Side-chain choices in a minibinder against a Bacteroidota acyl-CoA thioester hydrolase

The target is an acyl-CoA thioester hydrolase from Bacteroidota, and the sequence used here may be a single domain of it. The site centres on a helix near the C-terminus that exposes both aliphatic and charged side chains, together with nearby loops.

Target sequence: MNKELQSLHTVRFSDCDLFGHLNNARYLDYFLNAREDHLRNHYEMDLSTYYQQGVGWVVGSHEINYIKPAKYNEQICIKSSLIKASEQYLLVELQMLDAGQSAIKAVMWTRFIPVDVKTGRRANHSTSFMEFAKSIELENTFADGTIKERIVRLLTERKISLNA

The starting design, a 75-residue minibinder: NIYILIEIDLKTGKITIKVVDDEDDDYDPPENMPAVTRDGDRISIIIIIRPDSTPAETIEVFRRAAEKALELANQ

At the start, the binder lays its four strands and a loop against that helix. Binder Ile46 and Ile48 cover target Val152, binder Tyr3 rests against target Thr156 and Lys159, and binder aspartates pair with target Lys159 and Lys68. Each trial mutates the parent sequence, meaning the best design so far, and is compared with it. Binding was never measured, so every structure and outcome here is a computed prediction.

1. Met33→Arg comes out far behind in the prediction. The methionine, in a binder loop, lies against target Lys148 and Glu149, whereas the arginine variant cannot be placed reliably on the target. Repulsion from Lys148 is a plausible cause, though there are no trustworthy new contacts to check it against. Met33 stays.

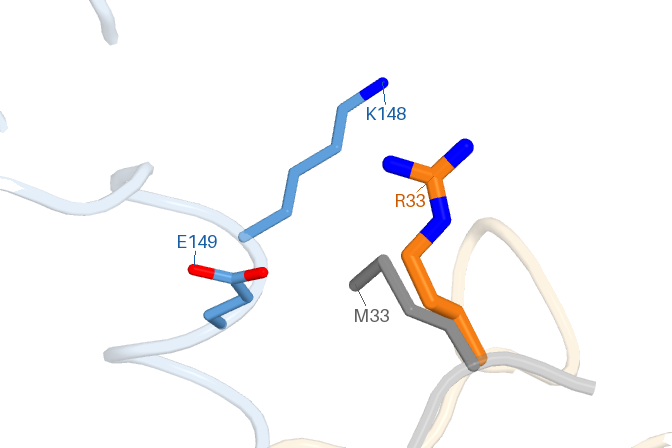
Met33→Arg, with the old side chain in gray, the new one in orange, and target Lys148 and Glu149 in blue. Only one of the repeated predictions is pictured each time, with dashes for its possible hydrogen bonds; only those that persist from model to model count as bonds in the text.

2. Ile46→Arg also lands far behind the parent sequence. From the fourth strand, the isoleucine touches target Val152, Arg153 and Thr156, in the middle of the site. With arginine, the prediction settles on no dependable binding arrangement, perhaps because a positive charge would sit against a valine and beside another arginine. The mutation is dropped.

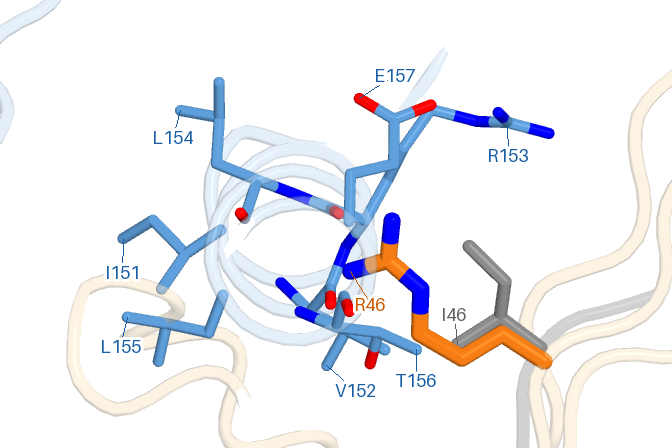
Ile46→Arg laid onto the parent's pose, beside the target stretch from Ile151 to Glu157.

3. With Thr37→Tyr, the design comes out ahead in the prediction. The threonine, on the third strand, hydrogen-bonds to target Arg153, and the tyrosine leans against that residue instead. Binder Ser44 also loses its hydrogen bond to Arg153. A broad ring against the arginine is apparently worth more here than small polar contacts, and Tyr37 joins the parent sequence.

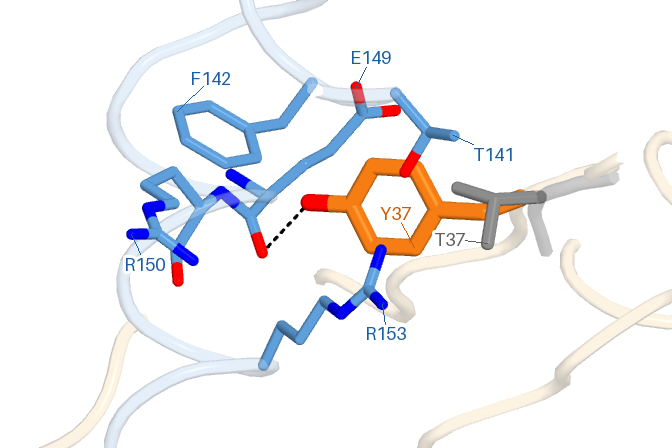
Thr37→Tyr among target Thr141, Phe142, Glu149, Arg150 and Arg153.

4. Ala35→Thr and Asp39→Glu, made together, put the design ahead. Both sit on the third strand. Ala35 touches target Glu149 and Val152, while Thr35 touches Val152 and Arg153. Asp39 simply rests against target Thr141, but the longer glutamate also hydrogen-bonds to it and reaches Arg153 for a salt bridge. Elsewhere, binder Tyr27 trades target Ile67 for Ile151, and binder Tyr3 leaves target Leu155. The extra reach at position 39 is an appealing explanation, but this trial cannot separate the mutations. Both are carried forward.

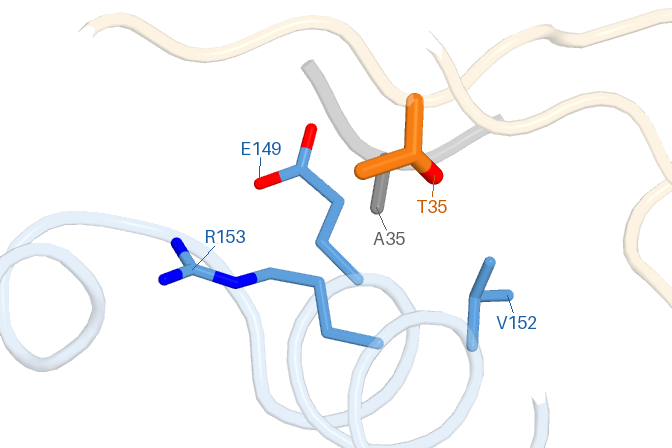
Ala35→Thr next to target Glu149, Val152 and Arg153.

5. Arg38→Tyr comes out about level with the parent sequence. Either side chain at this third-strand position only grazes target Thr141. Binder Glu39 loses its contacts with target Thr141 and Arg153 and ends up near the like-charged Glu157, while binder Asp22 settles against target Lys159. Those changes look costly on balance, so the contacts do not explain the tie. Arg38 is retained.

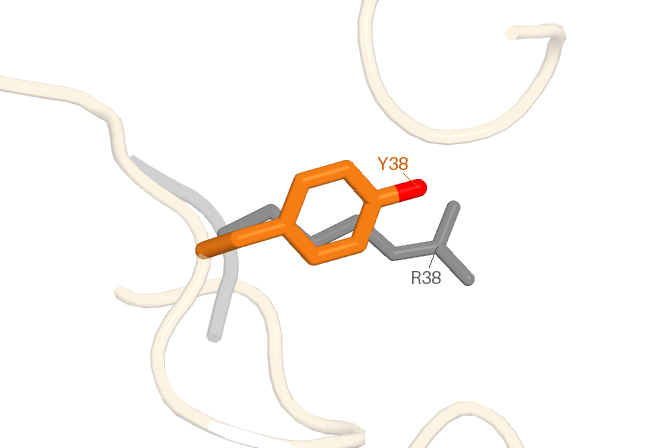
Arg38→Tyr, with no target residue near enough to be drawn.

6. The pair Tyr37→Glu and Ser53→Ala falls behind in the prediction. Glu37 makes a salt bridge to target Arg153 in place of the ring contact, but binder Glu39 loses its own bridge to that arginine and its hydrogen bond to target Thr141. Binder Thr35 also leaves Arg153, although binder Ser44 regains it and Tyr3 regains target Leu155. Loop position 53 has no consistent target contact in either form. The glutamates may be competing for one partner, though an effect of Ala53 cannot be excluded. Neither mutation is kept.

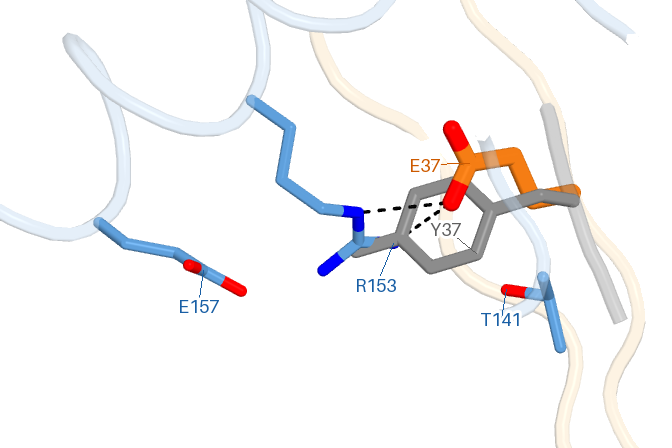
Tyr37→Glu with target Thr141, Arg153 and Glu157.

7. Glu39→Pro comes out behind. The hydrogen bond to target Thr141 and the salt bridge to Arg153 disappear, leaving a faint touch on Thr141. Proline also lacks a backbone NH and generally suits strands poorly, which may add to the cost. The parent sequence keeps Glu39.

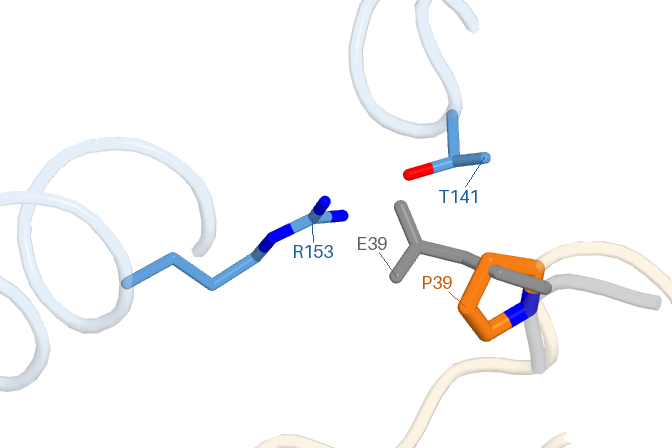
Glu39→Pro beside target Thr141 and Arg153.

8. Val20→Leu leaves the prediction about even. On the second strand, valine meets target Lys159, Ile160 and Asn163, while leucine only skims these and Thr156. Binder Lys18 loses target Ile160, binder Asp26 loses its salt bridge to target Lys68, and binder Pro30 shifts from target Val152 to Lys148. The larger side chain brings no evident benefit, and Val20 remains.

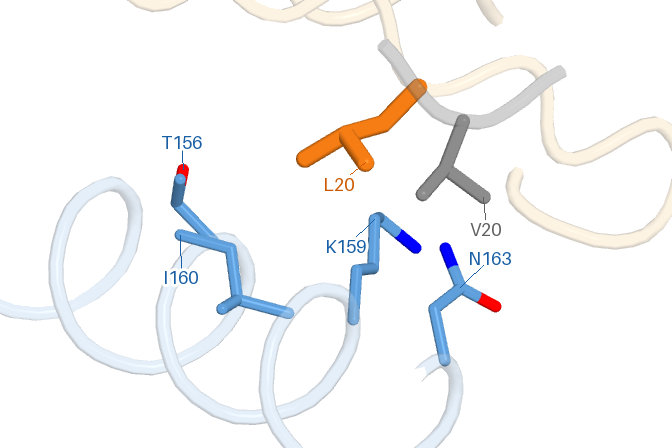
Val20→Leu near target Thr156, Lys159, Ile160 and Asn163.

9. The prediction places Asp22→Gly behind the parent sequence. This second-strand aspartate forms a salt bridge with target Lys159, which glycine hardly reaches, and binder Asp25 loses its bridge to the same lysine. Lost charge pairing is the likely cost, possibly compounded by a more flexible backbone leading into the loop. Asp22 stays.

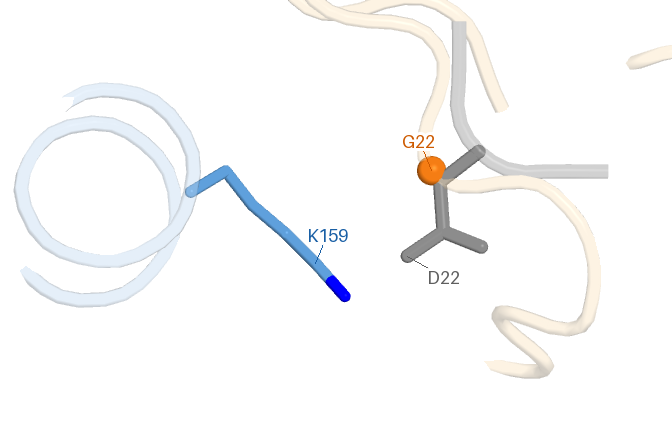
Asp22→Gly opposite target Lys159.

10. Lys68→Arg, in the binder's helix, comes out neither ahead nor behind. Neither residue keeps up a contact with the target here, and the charge is conserved, so a tie is unsurprising. The parent sequence is unchanged.

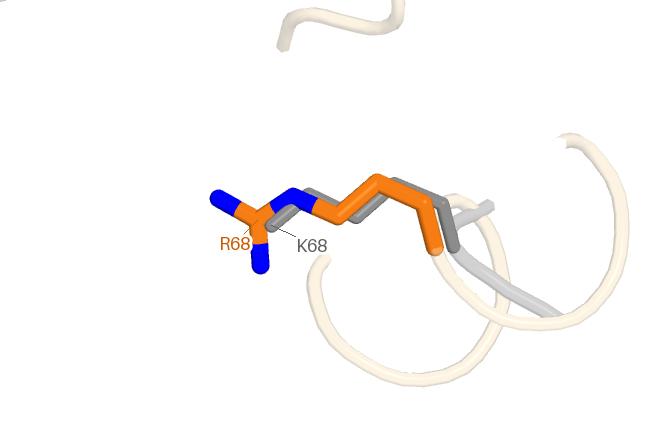
Binder Lys68→Arg, with no target residue close enough to show.

11. Ile46→Tyr moves ahead in the prediction. Tyrosine keeps the isoleucine's contacts with target Arg153 and Thr156, gives up Val152, and extends to Glu157, hydrogen-bonding to both Arg153 and Glu157. Around it, binder Tyr3 gains target Leu155, Met33 gains target Lys148, and Tyr27 returns from target Ile151 to Ile67, while binder Leu5 and Thr35 lose target Ile160 and Arg153, respectively. A ring tipped with a hydroxyl seems well suited to a spot where nonpolar surface meets charged groups. Tyr46 is carried forward.

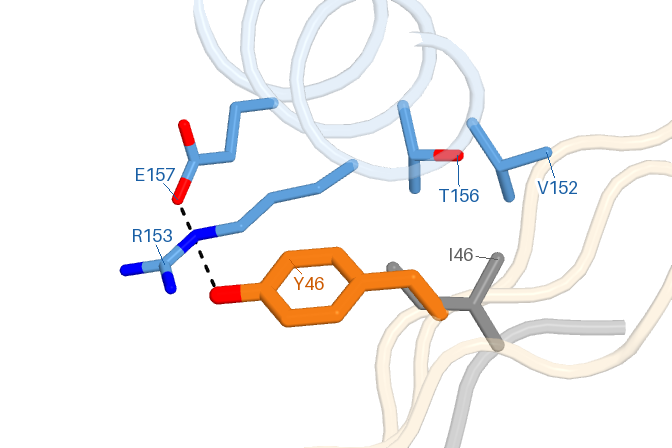
Ile46→Tyr against target Val152, Arg153, Thr156 and Glu157.

12. Tyr46→Asp comes out behind its parent. Aspartate still touches target Arg153 and Thr156, but it loses the tyrosine's hydrogen bonds and brings a negative charge close to target Glu157. Among other shifts, binder Tyr37 leaves target Thr141 and Phe142 and hydrogen-bonds to Glu157. Together with trial 2, this suggests that either charge at position 46 meets a like-charged neighbour on the target. The tyrosine stays.

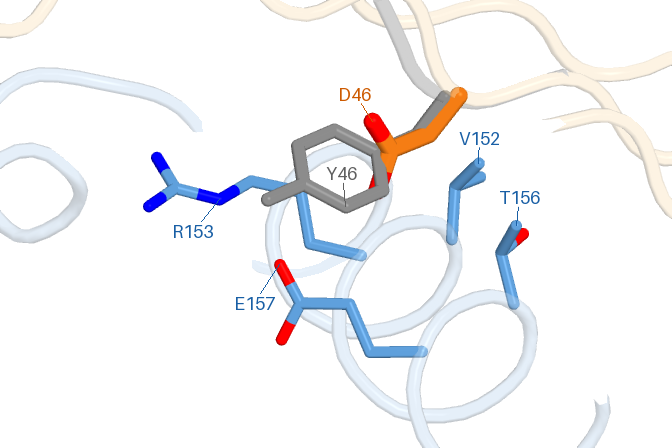
Tyr46→Asp with target Val152, Arg153, Thr156 and Glu157.

13. Tyr3→Ile drops far behind in the prediction. From the first strand, tyrosine spans target Leu155, Thr156 and Lys159, and isoleucine keeps only Thr156 and Lys159. Binder Met33 also loses target Lys148. Closer contact between binder Asp22 and target Lys159, and a new salt bridge from binder Asp24 to target Lys68, do not compensate. The ring probably fills space that isoleucine cannot, although the contacts alone hardly account for so large a drop. Tyr3 is retained.

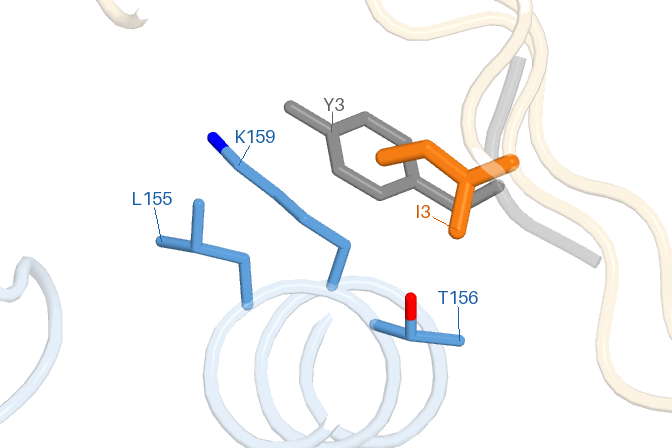
Tyr3→Ile beside target Leu155, Thr156 and Lys159.

14. With Glu39→Leu, the design comes out far behind. Leucine can make neither the hydrogen bond to target Thr141 nor the salt bridge to Arg153, and it only brushes Thr141. Farther away, binder Asp26 loses its bridge to target Lys68, and binder Met33 loses target Lys148 and Glu149. As with proline, the result suggests that this position prefers a polar, ideally acidic, side chain. Glu39 remains.

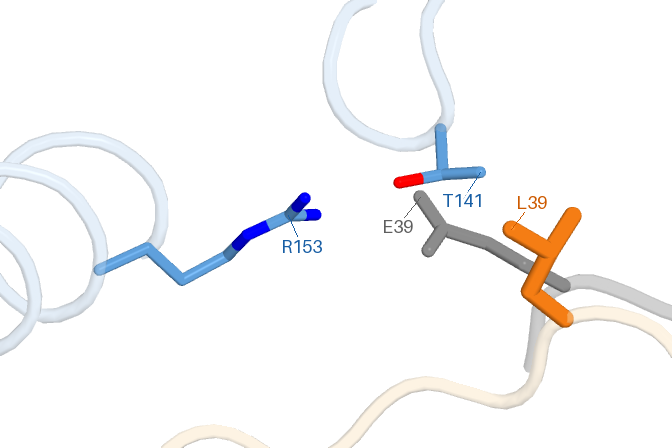
Glu39→Leu near target Thr141 and Arg153.

15. Met33→Gln finishes roughly level in the prediction. Glutamine gives up the methionine's contacts with target Lys148 and Glu149 for a glancing one with Val152. Binder Tyr27 gains target Ile151, and binder Asp26 loses its bridge to target Lys68. The methionine's packing therefore looks dispensable, which points to arginine itself as the trouble in trial 1. The parent sequence keeps Met33.

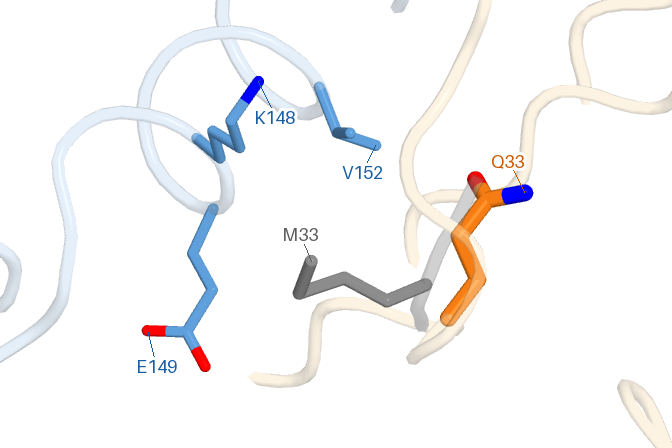
Met33→Gln alongside target Lys148, Glu149 and Val152.

16. Thr35→Ala, a return to the starting residue, comes out ahead. Alanine gives up the hydrogen bond that threonine makes in this parent to the backbone of target Glu149, but still touches Glu149 and Val152. Binder Tyr37 now bonds to that backbone, and binder Tyr46 reaches target Val152, so the smaller residue may let the rings settle closer. This also hints that Glu39 drove the gain in trial 4, although the background has since changed. Ala35 enters the parent sequence.

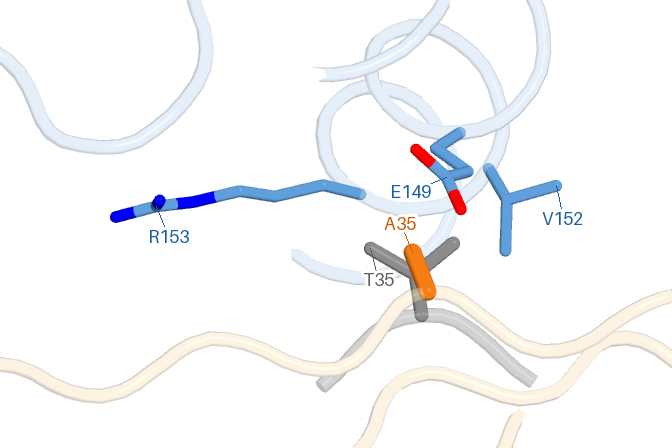
Thr35→Ala facing target Glu149, Val152 and Arg153.

17. Met33→Glu pulls ahead in the prediction. In this parent the methionine touches only target Lys148, while glutamate lies against both Lys148 and Glu149, despite sharing the latter's charge. Binder Lys68 gains a salt bridge to target Glu149, and binder Asp28 gains contact with target Ile67. An acid near Lys148 may be favourable, with the new bridge offsetting the repulsion, a reading that also fits the results for arginine and glutamine. Glu33 is kept.

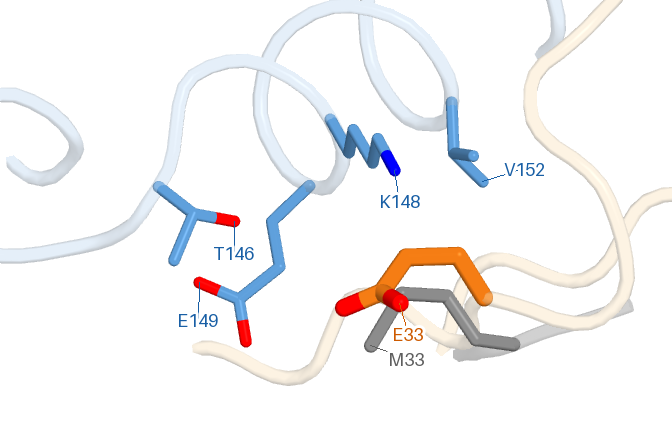
Met33→Glu among target Thr146, Lys148, Glu149 and Val152.

18. Lys18→Ile comes out on a par with the parent sequence. Both side chains reach from the second strand to target Ile160, so the hydrocarbon part of lysine presumably serves as well as isoleucine. Lys18 stays.

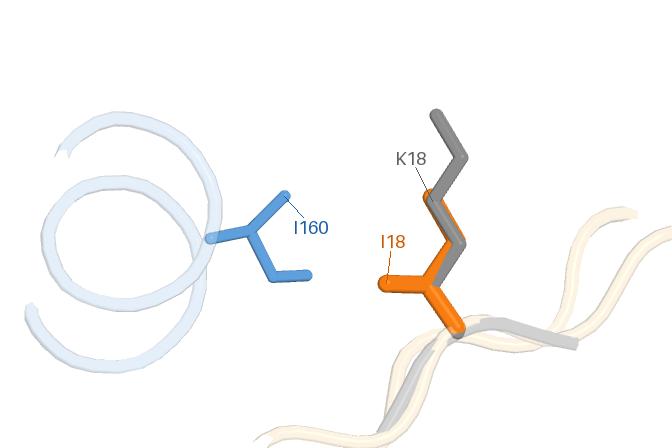
Lys18→Ile next to target Ile160.

The best design overall is the one from trial 17, which comes out far ahead of the start and has a confidently predicted interface. It differs from the start by Met33→Glu, Thr37→Tyr, Asp39→Glu and Ile46→Tyr.

Final sequence: NIYILIEIDLKTGKITIKVVDDEDDDYDPPENEPAVYREGDRISIYIIIRPDSTPAETIEVFRRAAEKALELANQ

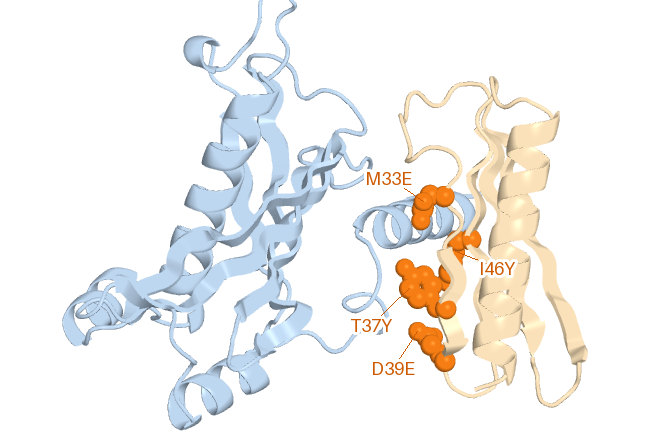
The final complex, with the target in pale blue, the binder in pale orange, and side chains that differ from the start as orange spheres.

Against this target, the predictions favour a binder that surrounds target Arg153 with complementary side chains: a tyrosine at 37 to lie against it, a glutamate at 39 to pair with it and reach target Thr141, and a tyrosine at 46 to hydrogen-bond to it and to target Glu157. Beside those rings, a small alanine at 35 is preferred to threonine. Farther along the helix, they favour tyrosine at binder position 3 over target Leu155 and Thr156, and aspartate at 22 for target Lys159. Glutamate fares best of the residues tried at 33, near target Lys148. Binder Tyr27, Pro30 and Ile48 supply further nonpolar contact in the model, though no trial varies them.

The predictions disfavour arginine at binder position 33, arginine or aspartate at 46, leucine or proline at 39, isoleucine at 3, glycine at 22, and probably a competing acid at 37. The mutations tried at binder positions 18, 20, 38 and 68 make little predicted difference.